Changing a nanobody against Imm1

The target is the immunity protein Imm1 from Actinosynnema, possibly a single domain of it: MVTRLRISHQRGKPILAASVAELDAAIDLISGDSARQECPSMVEITIEEDPYGHAYIDAGIGVEQGFVHLNGPDTYRTTVGDPNAAGTVLYDCCGNGEDVPAREEVPLATVHAVLAAFLAHDGLIPDDHPDLHLSPTG

The starting nanobody, numbered sequentially along its chain: QVQLAESGGGLVQPGGSLRLSCSASGGTFLIPTMGWYRQAPGKQRELVASIRMFFEGITNYADSVKGRFTISRDNVEKRVYLEMNNLKPEDTAVYYCNAGNPYGEYWGQGTQVTVSS

Backbone model:
Amino acid sequence: MVTRLRISHQRGKPILAASVAELDAAIDLISGDSARQECPSMVEITIEEDPYGHAYIDAGIGVEQGFVHLNGPDTYRTTVGDPNAAGTVLYDCCGNGEDVPAREEVPLATVHAVLAAFLAHDGLIPDDHPDLHLSPTG
Amino acid sequence: QVQLAESGGGLVQPGGSLRLSCSASGGTFLIPTMGWYRQAPGKQRELVASIRMFFEGITNYADSVKGRFTISRDNVEKRVYLEMNNLKPEDTAVYYCNAGNPYGEYWGQGTQVTVSS
Repeated sequence: MVTRLRISHQRGKPILAASVAELDAAIDLISGDSARQECPSMVEITIEEDPYGHAYIDAGIGVEQGFVHLNGPDTYRTTVGDPNAAGTVLYDCCGNGEDVPAREEVPLATVHAVLAAFLAHDGLIPDDHPDLHLSPTG
Repeated sequence: QVQLAESGGGLVQPGGSLRLSCSASGGTFLIPTMGWYRQAPGKQRELVASIRMFFEGITNYADSVKGRFTISRDNVEKRVYLEMNNLKPEDTAVYYCNAGNPYGEYWGQGTQVTVSS
């Protein structure tokens, strides 16, 4: 099975990525856009071949930091950086601000790693992935 | 805490139409999906329709409602709508607004839709 990620972002057509190299290039492109903006950009990432049948990602791609929400199939997981960080940070979703808990922000390298795992596992990142966590308060 | 409020239910004849509305309020941390479930007496709650709140707004519908129901969104106001056309007696149920994110799964209190002659 050939897996391609469909990366929806605010500046143009969705990007298709079928390799880690293509994925990393897309992240770097969006990070560059974020460097020119008041707030860093969000993206949404789906499996191109089956957008309904898999988990999908909403992610923030900043210059030095970002976040990942892995949505589905059965539960939600998110990155956690400093679990004690208070407040929210604002990300830009097509001109609309989205408040994200500050504790979810991680180094951009971690975002790269999580998205690479999403591709490598055809959208089914293992439950024990070190950078993704169930909600710390339930 | 996120709170969901539904409106628009009621009694309607077969073939009729209703429009449900749901709004999210109360600290709406990034909510990627909103939608509608329904539960008829003695049955399990089932998905009716869902919509992704960001970017392309991908929709998903139960087979039993395709072509008759339409879900739509206003992501700025965190609101979703369900346009229900050509209603049938089997659509009779309590309809619940649903939303989820990493911090919780949220449900409205429900709105009754009754389709009867």

All structures and outcomes here are computed from models of the two proteins together, not measured.

Step 1. In the binder, Phe29 of CDR1 rests on target Thr88 and Pro101, while in CDR2 Phe54 meets target Cys93 and Glu98, and Ile58 meets target Tyr52. What do Phe29Tyr, Phe54Tyr and Ile58Leu do together?

Result: They are predicted to strengthen binding, so this variant becomes the parent sequence, on which further changes are made. Tyr29 lies against target Asp99 and Pro101, and Leu58 makes only light contact. Tyr54 adds a hydrogen bond to target Glu98, a plausible but unisolated source of the gain.

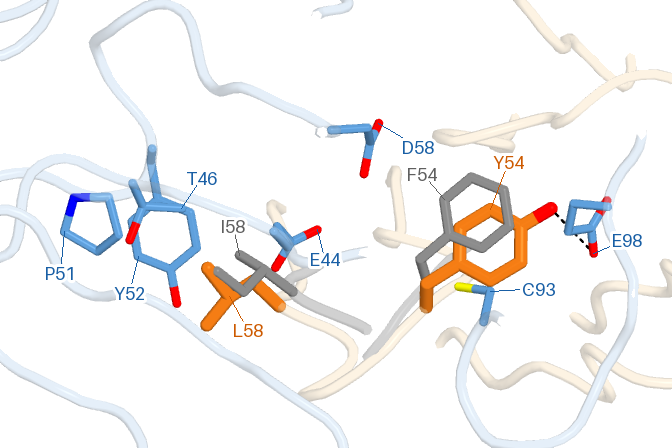
Phe54Tyr and Ile58Leu near target Glu98, Cys93 and Tyr52, with old side chains gray, new ones orange and target residues blue. Each close-up shows one of several predicted models, with close polar atoms joined by dashes; the text follows the consensus of the predictions, so the two can differ.

Step 2. Binder Arg52 touches target Tyr56 and hydrogen-bonds to the Pro51 backbone. In CDR3, Tyr103 hydrogen-bonds to target His69 and Glu104, and Gly104 grazes target Gly138. What follows from Arg52Gly, Tyr103Arg and Gly104Lys?

Result: Predicted binding weakens greatly, and the binder cannot be placed reliably. Losing anchoring side chains in both loops may be responsible.

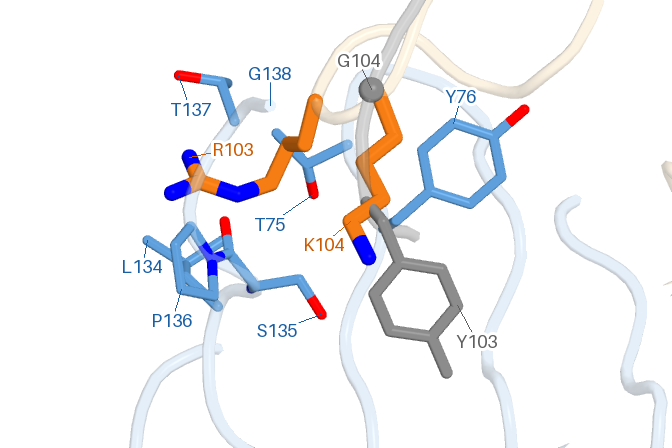
Tyr103Arg and Gly104Lys, overlaid on the parent's pose near target Ser135 to Gly138.

Step 3. Binder Thr59 bonds through its backbone to target Tyr52, Asn101 brushes target Tyr76, and Pro102 sits against target His69, Tyr76 and Thr78. How do Thr59Met, Asn101Val and Pro102Gly fare?

Result: The set is predicted to weaken binding. Met59 and Val101 behave like their predecessors, but Gly102 keeps only a backbone bond to target Ser135. Removing the proline ring probably leaves a gap and loosens the loop.

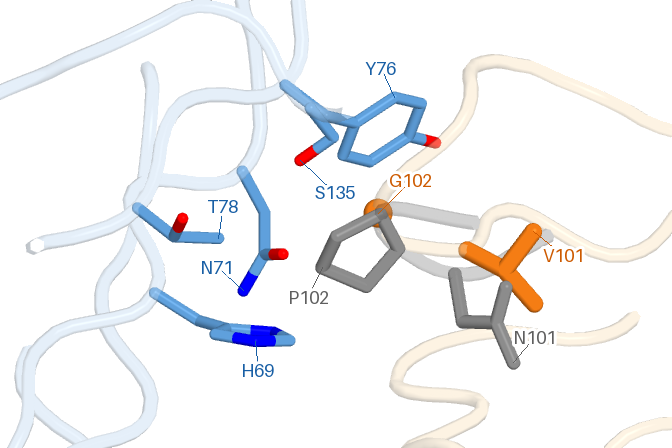
Pro102Gly and Asn101Val beside target His69, Tyr76 and Thr78.

Step 4. Binder Tyr29 covers target Asp99 and Pro101, Leu58 skims target Thr46, Pro51 and Tyr52, and the Gly100 backbone bonds to target Tyr76. What about Tyr29Asn, Leu58Arg and Gly100Asp?

Result: Weaker binding is predicted. Asn29 hardly reaches the target, and Asp100 touches target Tyr76 without the backbone bond. Arg58 brings its positive charge near target Arg6, where repulsion is likely.

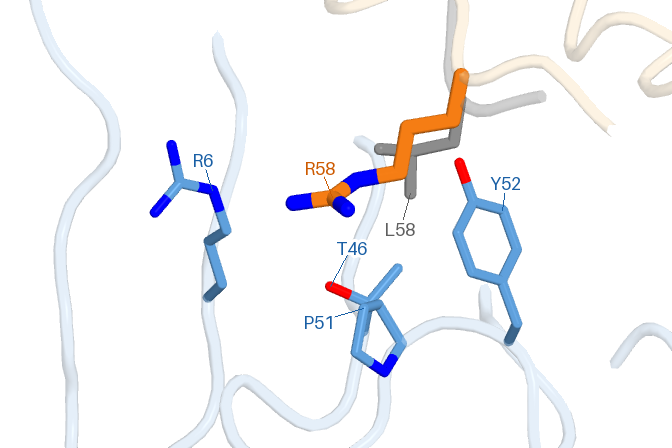
Leu58Arg among target Arg6, Thr46, Pro51 and Tyr52.

Step 5. Binder Glu56 forms a salt bridge with target Arg6 and a hydrogen bond with Ser8. What happens when Glu56Trp joins Thr59Ile and Asn101Tyr, whose old residues bond to target Tyr52 and brush Tyr76 respectively?

Result: The changes are predicted to weaken binding sharply, and no dependable complex emerges. Tryptophan cannot replace the charge pairing, though the other changes may contribute.

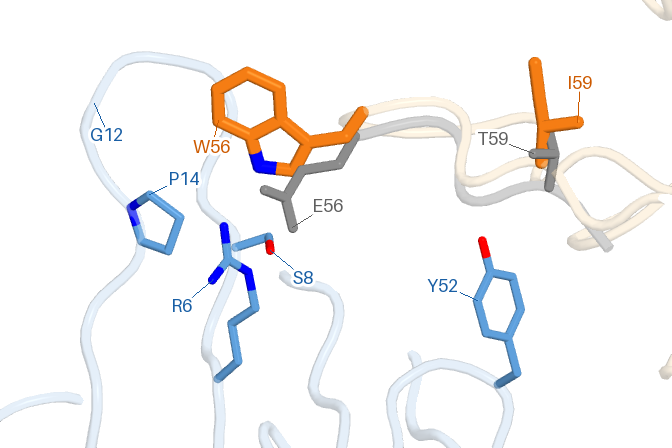
Glu56Trp and Thr59Ile with target Arg6, Ser8, Pro14 and Tyr52.

Step 6. Binder Leu30 contacts target Met42, Asp58 and Glu98, Leu58 lies loosely by target Pro51, and Gly100 bonds to target Tyr76. What is the effect of Leu30Phe, Leu58Ile and Gly100Leu?

Result: Binding is predicted to strengthen, and all three changes enter the parent sequence. Phe30 additionally reaches target Cys93, Leu100 trades the backbone bond for packing against target Tyr76, and Ile58 stays peripheral. Fuller nonpolar contact may explain the gain.

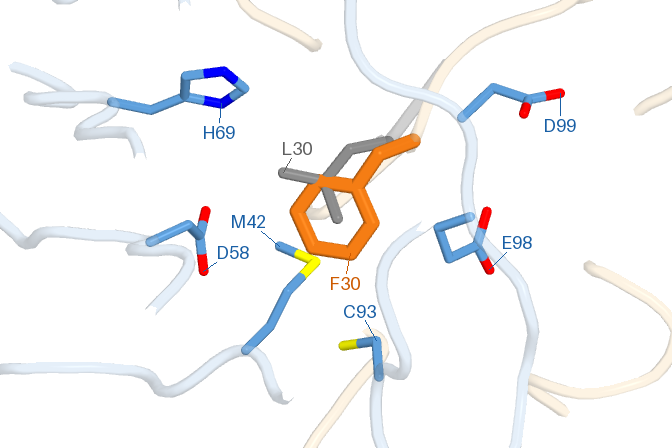
Leu30Phe amid target Met42, Asp58, Cys93 and Glu98.

Step 7. Binder Phe30 now meets target Met42, Asp58, Cys93 and Glu98, and Pro102 leans on target His69 and Thr78. What comes of Phe30Tyr with Pro102Ser?

Result: Predicted binding is essentially unchanged, and the parent sequence stays. Both new hydroxyls hydrogen-bond to target His69, while the contacts with Cys93 and Thr78 go. These effects may cancel, or the hydroxyls may compete for the histidine.

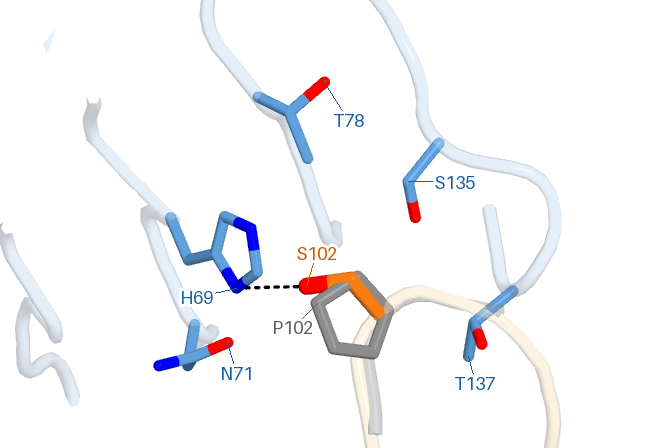
Pro102Ser near target His69, Thr78, Ser135 and Thr137.

Step 8. Binder Tyr29 spans target Asp99, Val100 and Pro101, Thr33 hydrogen-bonds to target Tyr56, and Leu100 rests on target Tyr76. Where do Tyr29Phe, Thr33Ala and Leu100Arg lead?

Result: They are predicted to weaken binding. Phe29 retains only target Asp99, Ala33 lacks the bonding hydroxyl, and Arg100 merely grazes target Pro73 and Tyr76. CDR3 also loses backbone bonds to target Thr137, so the cost is probably shared.

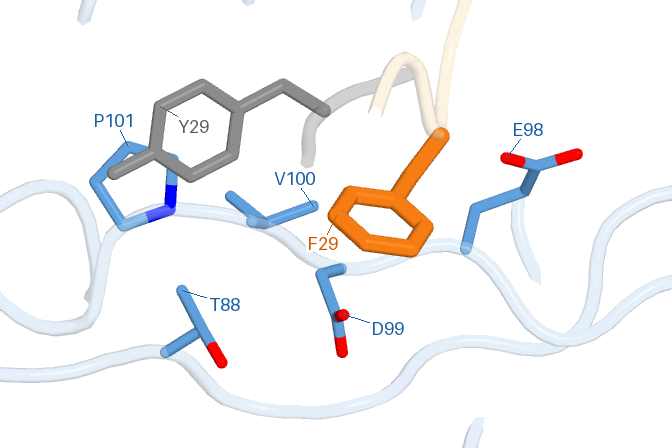
Tyr29Phe beside target Asp99, Val100 and Pro101.

Step 9. With binder Leu100 against target Tyr76, and Pro102 against target His69 and Thr78, what do Leu100Val and Pro102Ser do?

Result: Stronger binding is predicted, and the pair joins the parent sequence. Val100 still meets target Tyr76, while Ser102 hydrogen-bonds to target His69 and preserves the backbone bonds to Ser135 and Thr137. Serine brought no net gain in step 7, so its value may depend on having valine at 100 or phenylalanine at 30.

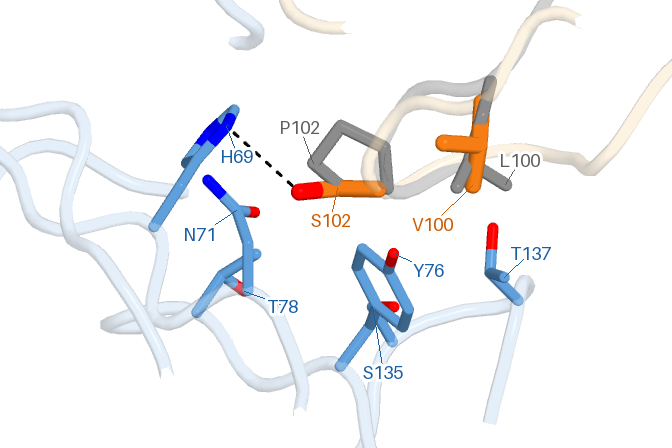
Pro102Ser and Leu100Val with target His69, Tyr76, Ser135 and Thr137.

Step 10. Binder Phe55 nestles among target Ser8, His9, Val43, Glu44, Cys93 and Cys94. Ser102 bonds to target His69, and Glu105 just reaches target Thr137. How do Phe55Ile, Ser102Asp and Glu105Gln compare?

Result: A large weakening of binding is predicted. Ile55 loses target His9 and the cysteines, and Gln105 has no lasting contact. Asp102 gives up target His69 and approaches the like-charged Glu104. An underfilled pocket and repulsion are both plausible causes.

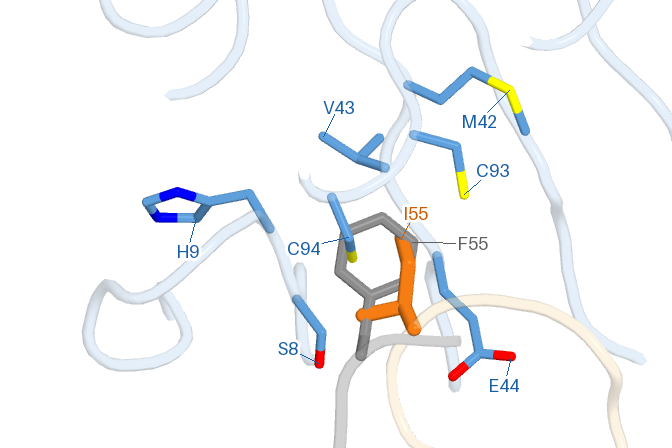
Phe55Ile among target Ser8, His9, Val43, Cys93 and Cys94.

Step 11. Binder Pro32 lies on target Tyr56, Tyr54 bonds to target Glu98, and Tyr103 bonds to target His69 and Glu104. What follows from Pro32Arg, Tyr54Arg and Tyr103Phe?

Result: These are predicted to weaken binding severely, leaving the binder's placement uncertain. Phe103 lacks the bonding hydroxyl, and the arginines may fit poorly where rings sat, but the effects cannot be separated.

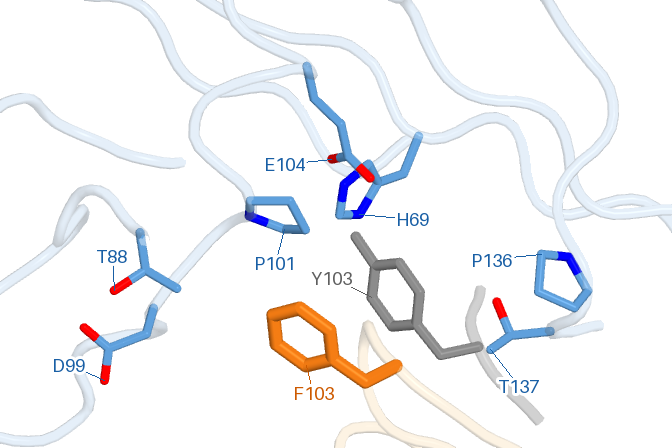
Tyr103Phe near target His69, Pro101 and Glu104.

Step 12. Binder Tyr29 touches target Asp99 and Pro101, Phe30 touches target Met42, Asp58, His69 and Glu98, and Ser102 bonds to that histidine. What about Tyr29Gly, Phe30Ile and Ser102Leu?

Result: Binding is predicted to weaken. Gly29 makes little contact, and Ile30 loses target Asp58 and His69 while gaining Phe67. Leu102 spreads onto target Tyr76 and Thr78 but drops the His69 bond. Its extra packing apparently cannot offset the lost rings and hydroxyl.

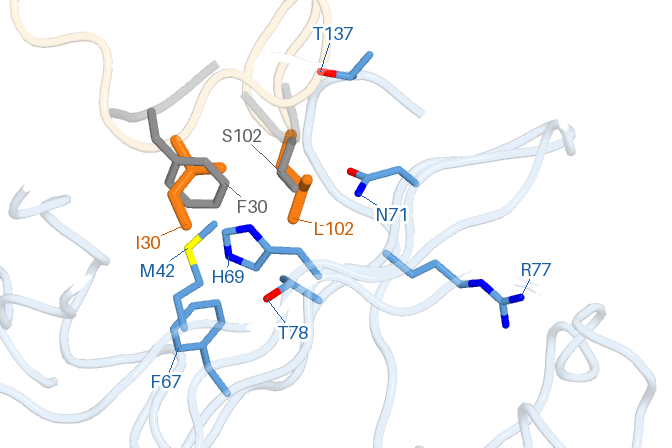
Ser102Leu and Phe30Ile with target Met42, Phe67, His69 and Thr78.

Step 13. Binder Thr28 brushes target Asp99, Tyr54 meets target Cys93, Cys94 and Glu98, and Ser102 bonds to target His69. What is the effect of Thr28Ala, Tyr54Arg and Ser102Arg?

Result: Much weaker binding is predicted. Ala28 loses touch, yet Arg54 forms salt bridges with target Asp58 and Glu98, and Arg102 pairs with target Glu104 while still bonding to His69. The long side chains may disturb the fit, since binder Tyr29 and Phe30 lose contacts and residue 102 loses its backbone bonds.

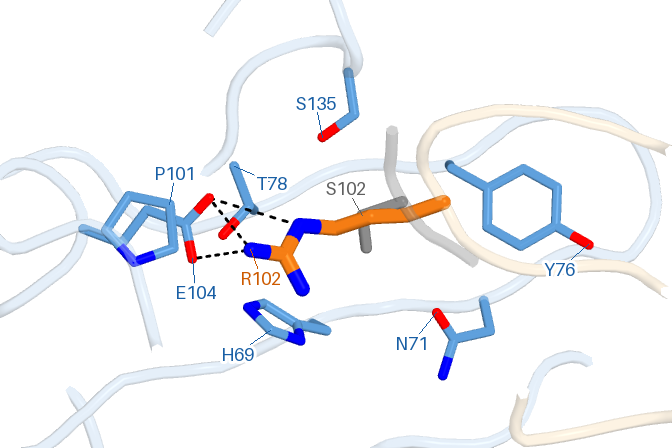
Ser102Arg beside target His69, Glu104 and Ser135.

Step 14. Binder Thr28 skims target Asp99, Phe55 occupies the pocket by target His9 and Cys94, and the Gly104 backbone bonds to target Thr137. How do Thr28Arg, Phe55Val and Gly104Ser fare?

Result: The combination is predicted to weaken binding greatly and yields no trustworthy arrangement. Valine is probably too small for the pocket, and serine may strain the backbone at 104.

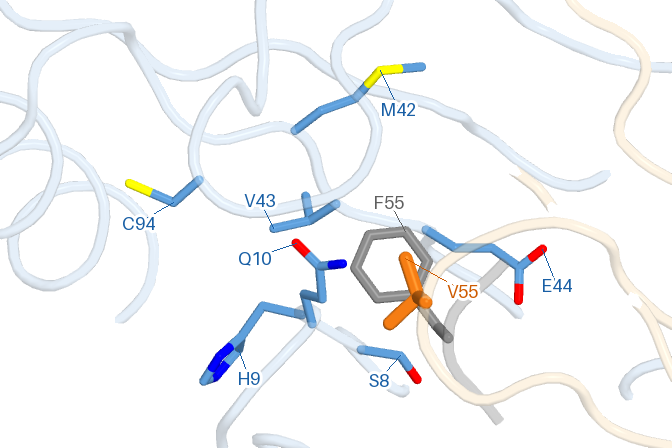
Phe55Val with target Ser8, His9, Val43 and Cys94.

Step 15. Binder Tyr29 lies over target Asp99 and Pro101, Phe30 over Met42 and its neighbours, and Phe55 in the His9 pocket. What do Tyr29Leu, Phe30Trp and Phe55Val do?

Result: Predicted binding weakens by a wide margin. Trp30 keeps the old contacts and adds a hydrogen bond to target His69, but Leu29 only grazes target Glu98, and Val55 loses target Val43 and the cysteines. Every variant lacking Phe55 fares far worse, which suggests that its ring matters.

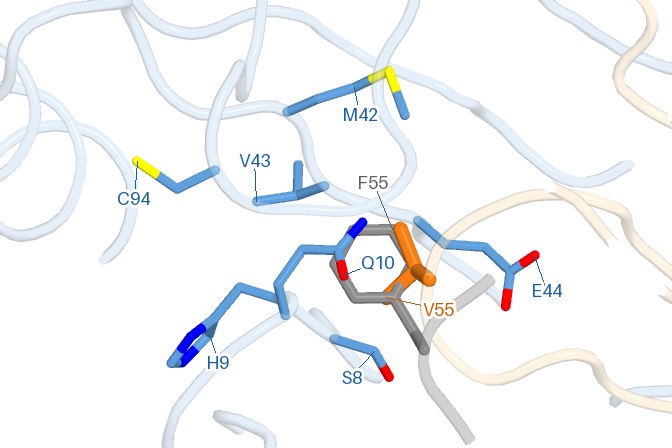
Phe55Val among target Ser8, His9, Glu44 and Cys94.

Step 16. Binder Phe30 contacts target Met42, Asp58, His69 and Glu98, while the hydroxyls of Tyr54 and Ser102 bond to target Glu98 and His69 respectively. What comes of Phe30Leu, Tyr54Phe and Ser102Leu?

Result: The changes are predicted to weaken binding. Leu30 retains only target Glu98, and Phe54 and Leu102 pack well but lose their side-chain hydrogen bonds. Nonpolar contact alone seems an inadequate replacement.

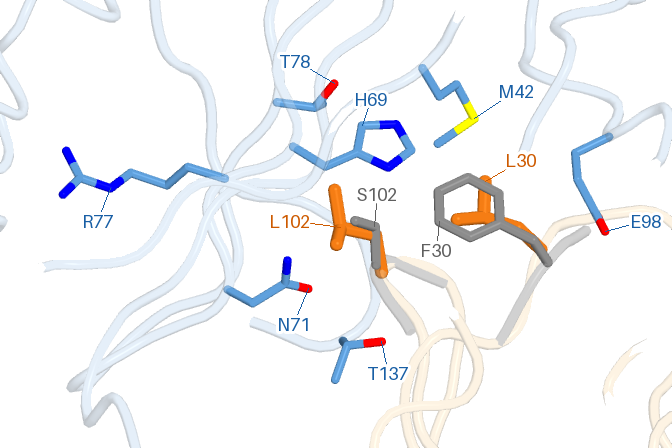
Ser102Leu and Phe30Leu near target Met42, His69, Thr78 and Glu98.

Step 17. Binder Arg52 now lies against target Tyr56 and forms a salt bridge with Glu44, while Tyr54 and Ser102 bond to target Glu98 and His69. Where do Arg52Trp, Tyr54Phe and Ser102Gly lead?

Result: Binding is predicted to be far weaker, with no reliable placement. Each change removes a polar partner for the target, which probably adds up.

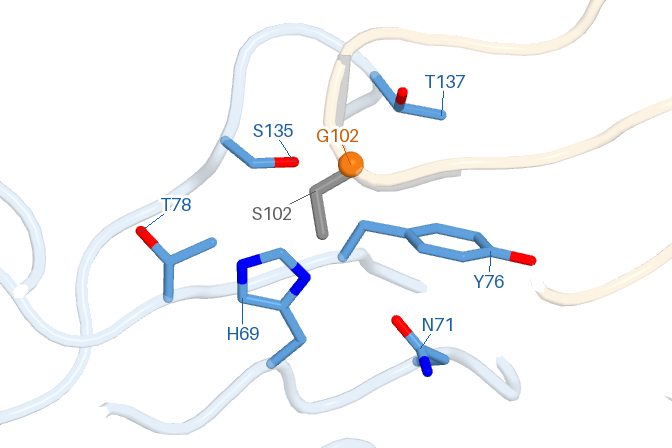
Ser102Gly, overlaid on the parent's pose near target His69, Ser135 and Thr137.

The best design is the parent sequence from step 9, carrying Phe29Tyr, Leu30Phe, Phe54Tyr, Gly100Val and Pro102Ser. It has a confidently modelled interface and is predicted to bind far more strongly than the start: QVQLAESGGGLVQPGGSLRLSCSASGGTYFIPTMGWYRQAPGKQRELVASIRMYFEGITNYADSVKGRFTISRDNVEKRVYLEMNNLKPEDTAVYYCNAVNSYGEYWGQGTQVTVSS

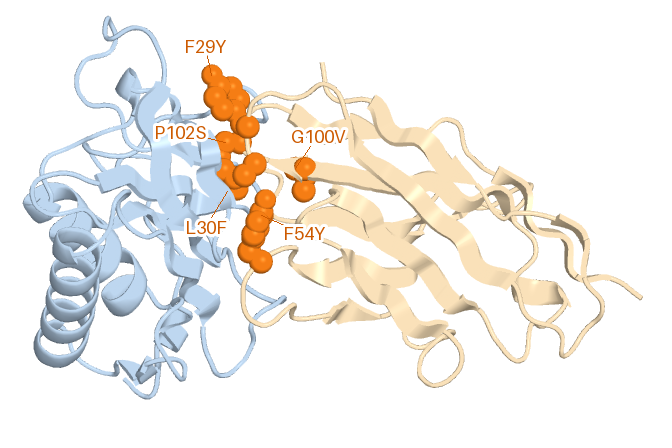
The whole final complex, with the target pale blue, the binder pale orange and side chains that differ from the start as orange spheres.

Because changes came in groups, the preferences of single positions remain inferences. The predictions favor aromatic rings at binder positions 29, 30 and 55: tyrosine over target Asp99 and Pro101, phenylalanine against Met42, and phenylalanine in the pocket by His9, Val43 and the cysteines. They also favor hydroxyls with partners: binder Thr33 with target Tyr56, Tyr54 with Glu98, Ser102 with His69, and Tyr103 with His69 and Glu104. Binder Arg52 and Glu56 complement target Glu44 and Arg6. A modest nonpolar residue at binder 100 suits target Tyr76, while the CDR3 backbone bonds to target Ser135 and Thr137.

The predictions argue against shrinking those rings, removing those hydroxyls or breaking the existing salt bridges. They also disfavor a positive charge at binder 58 near target Arg6, a negative one at 102 near target Glu104, and either charge at 100. Arginine at 54 or 102 looks unpromising even when it finds an acidic partner.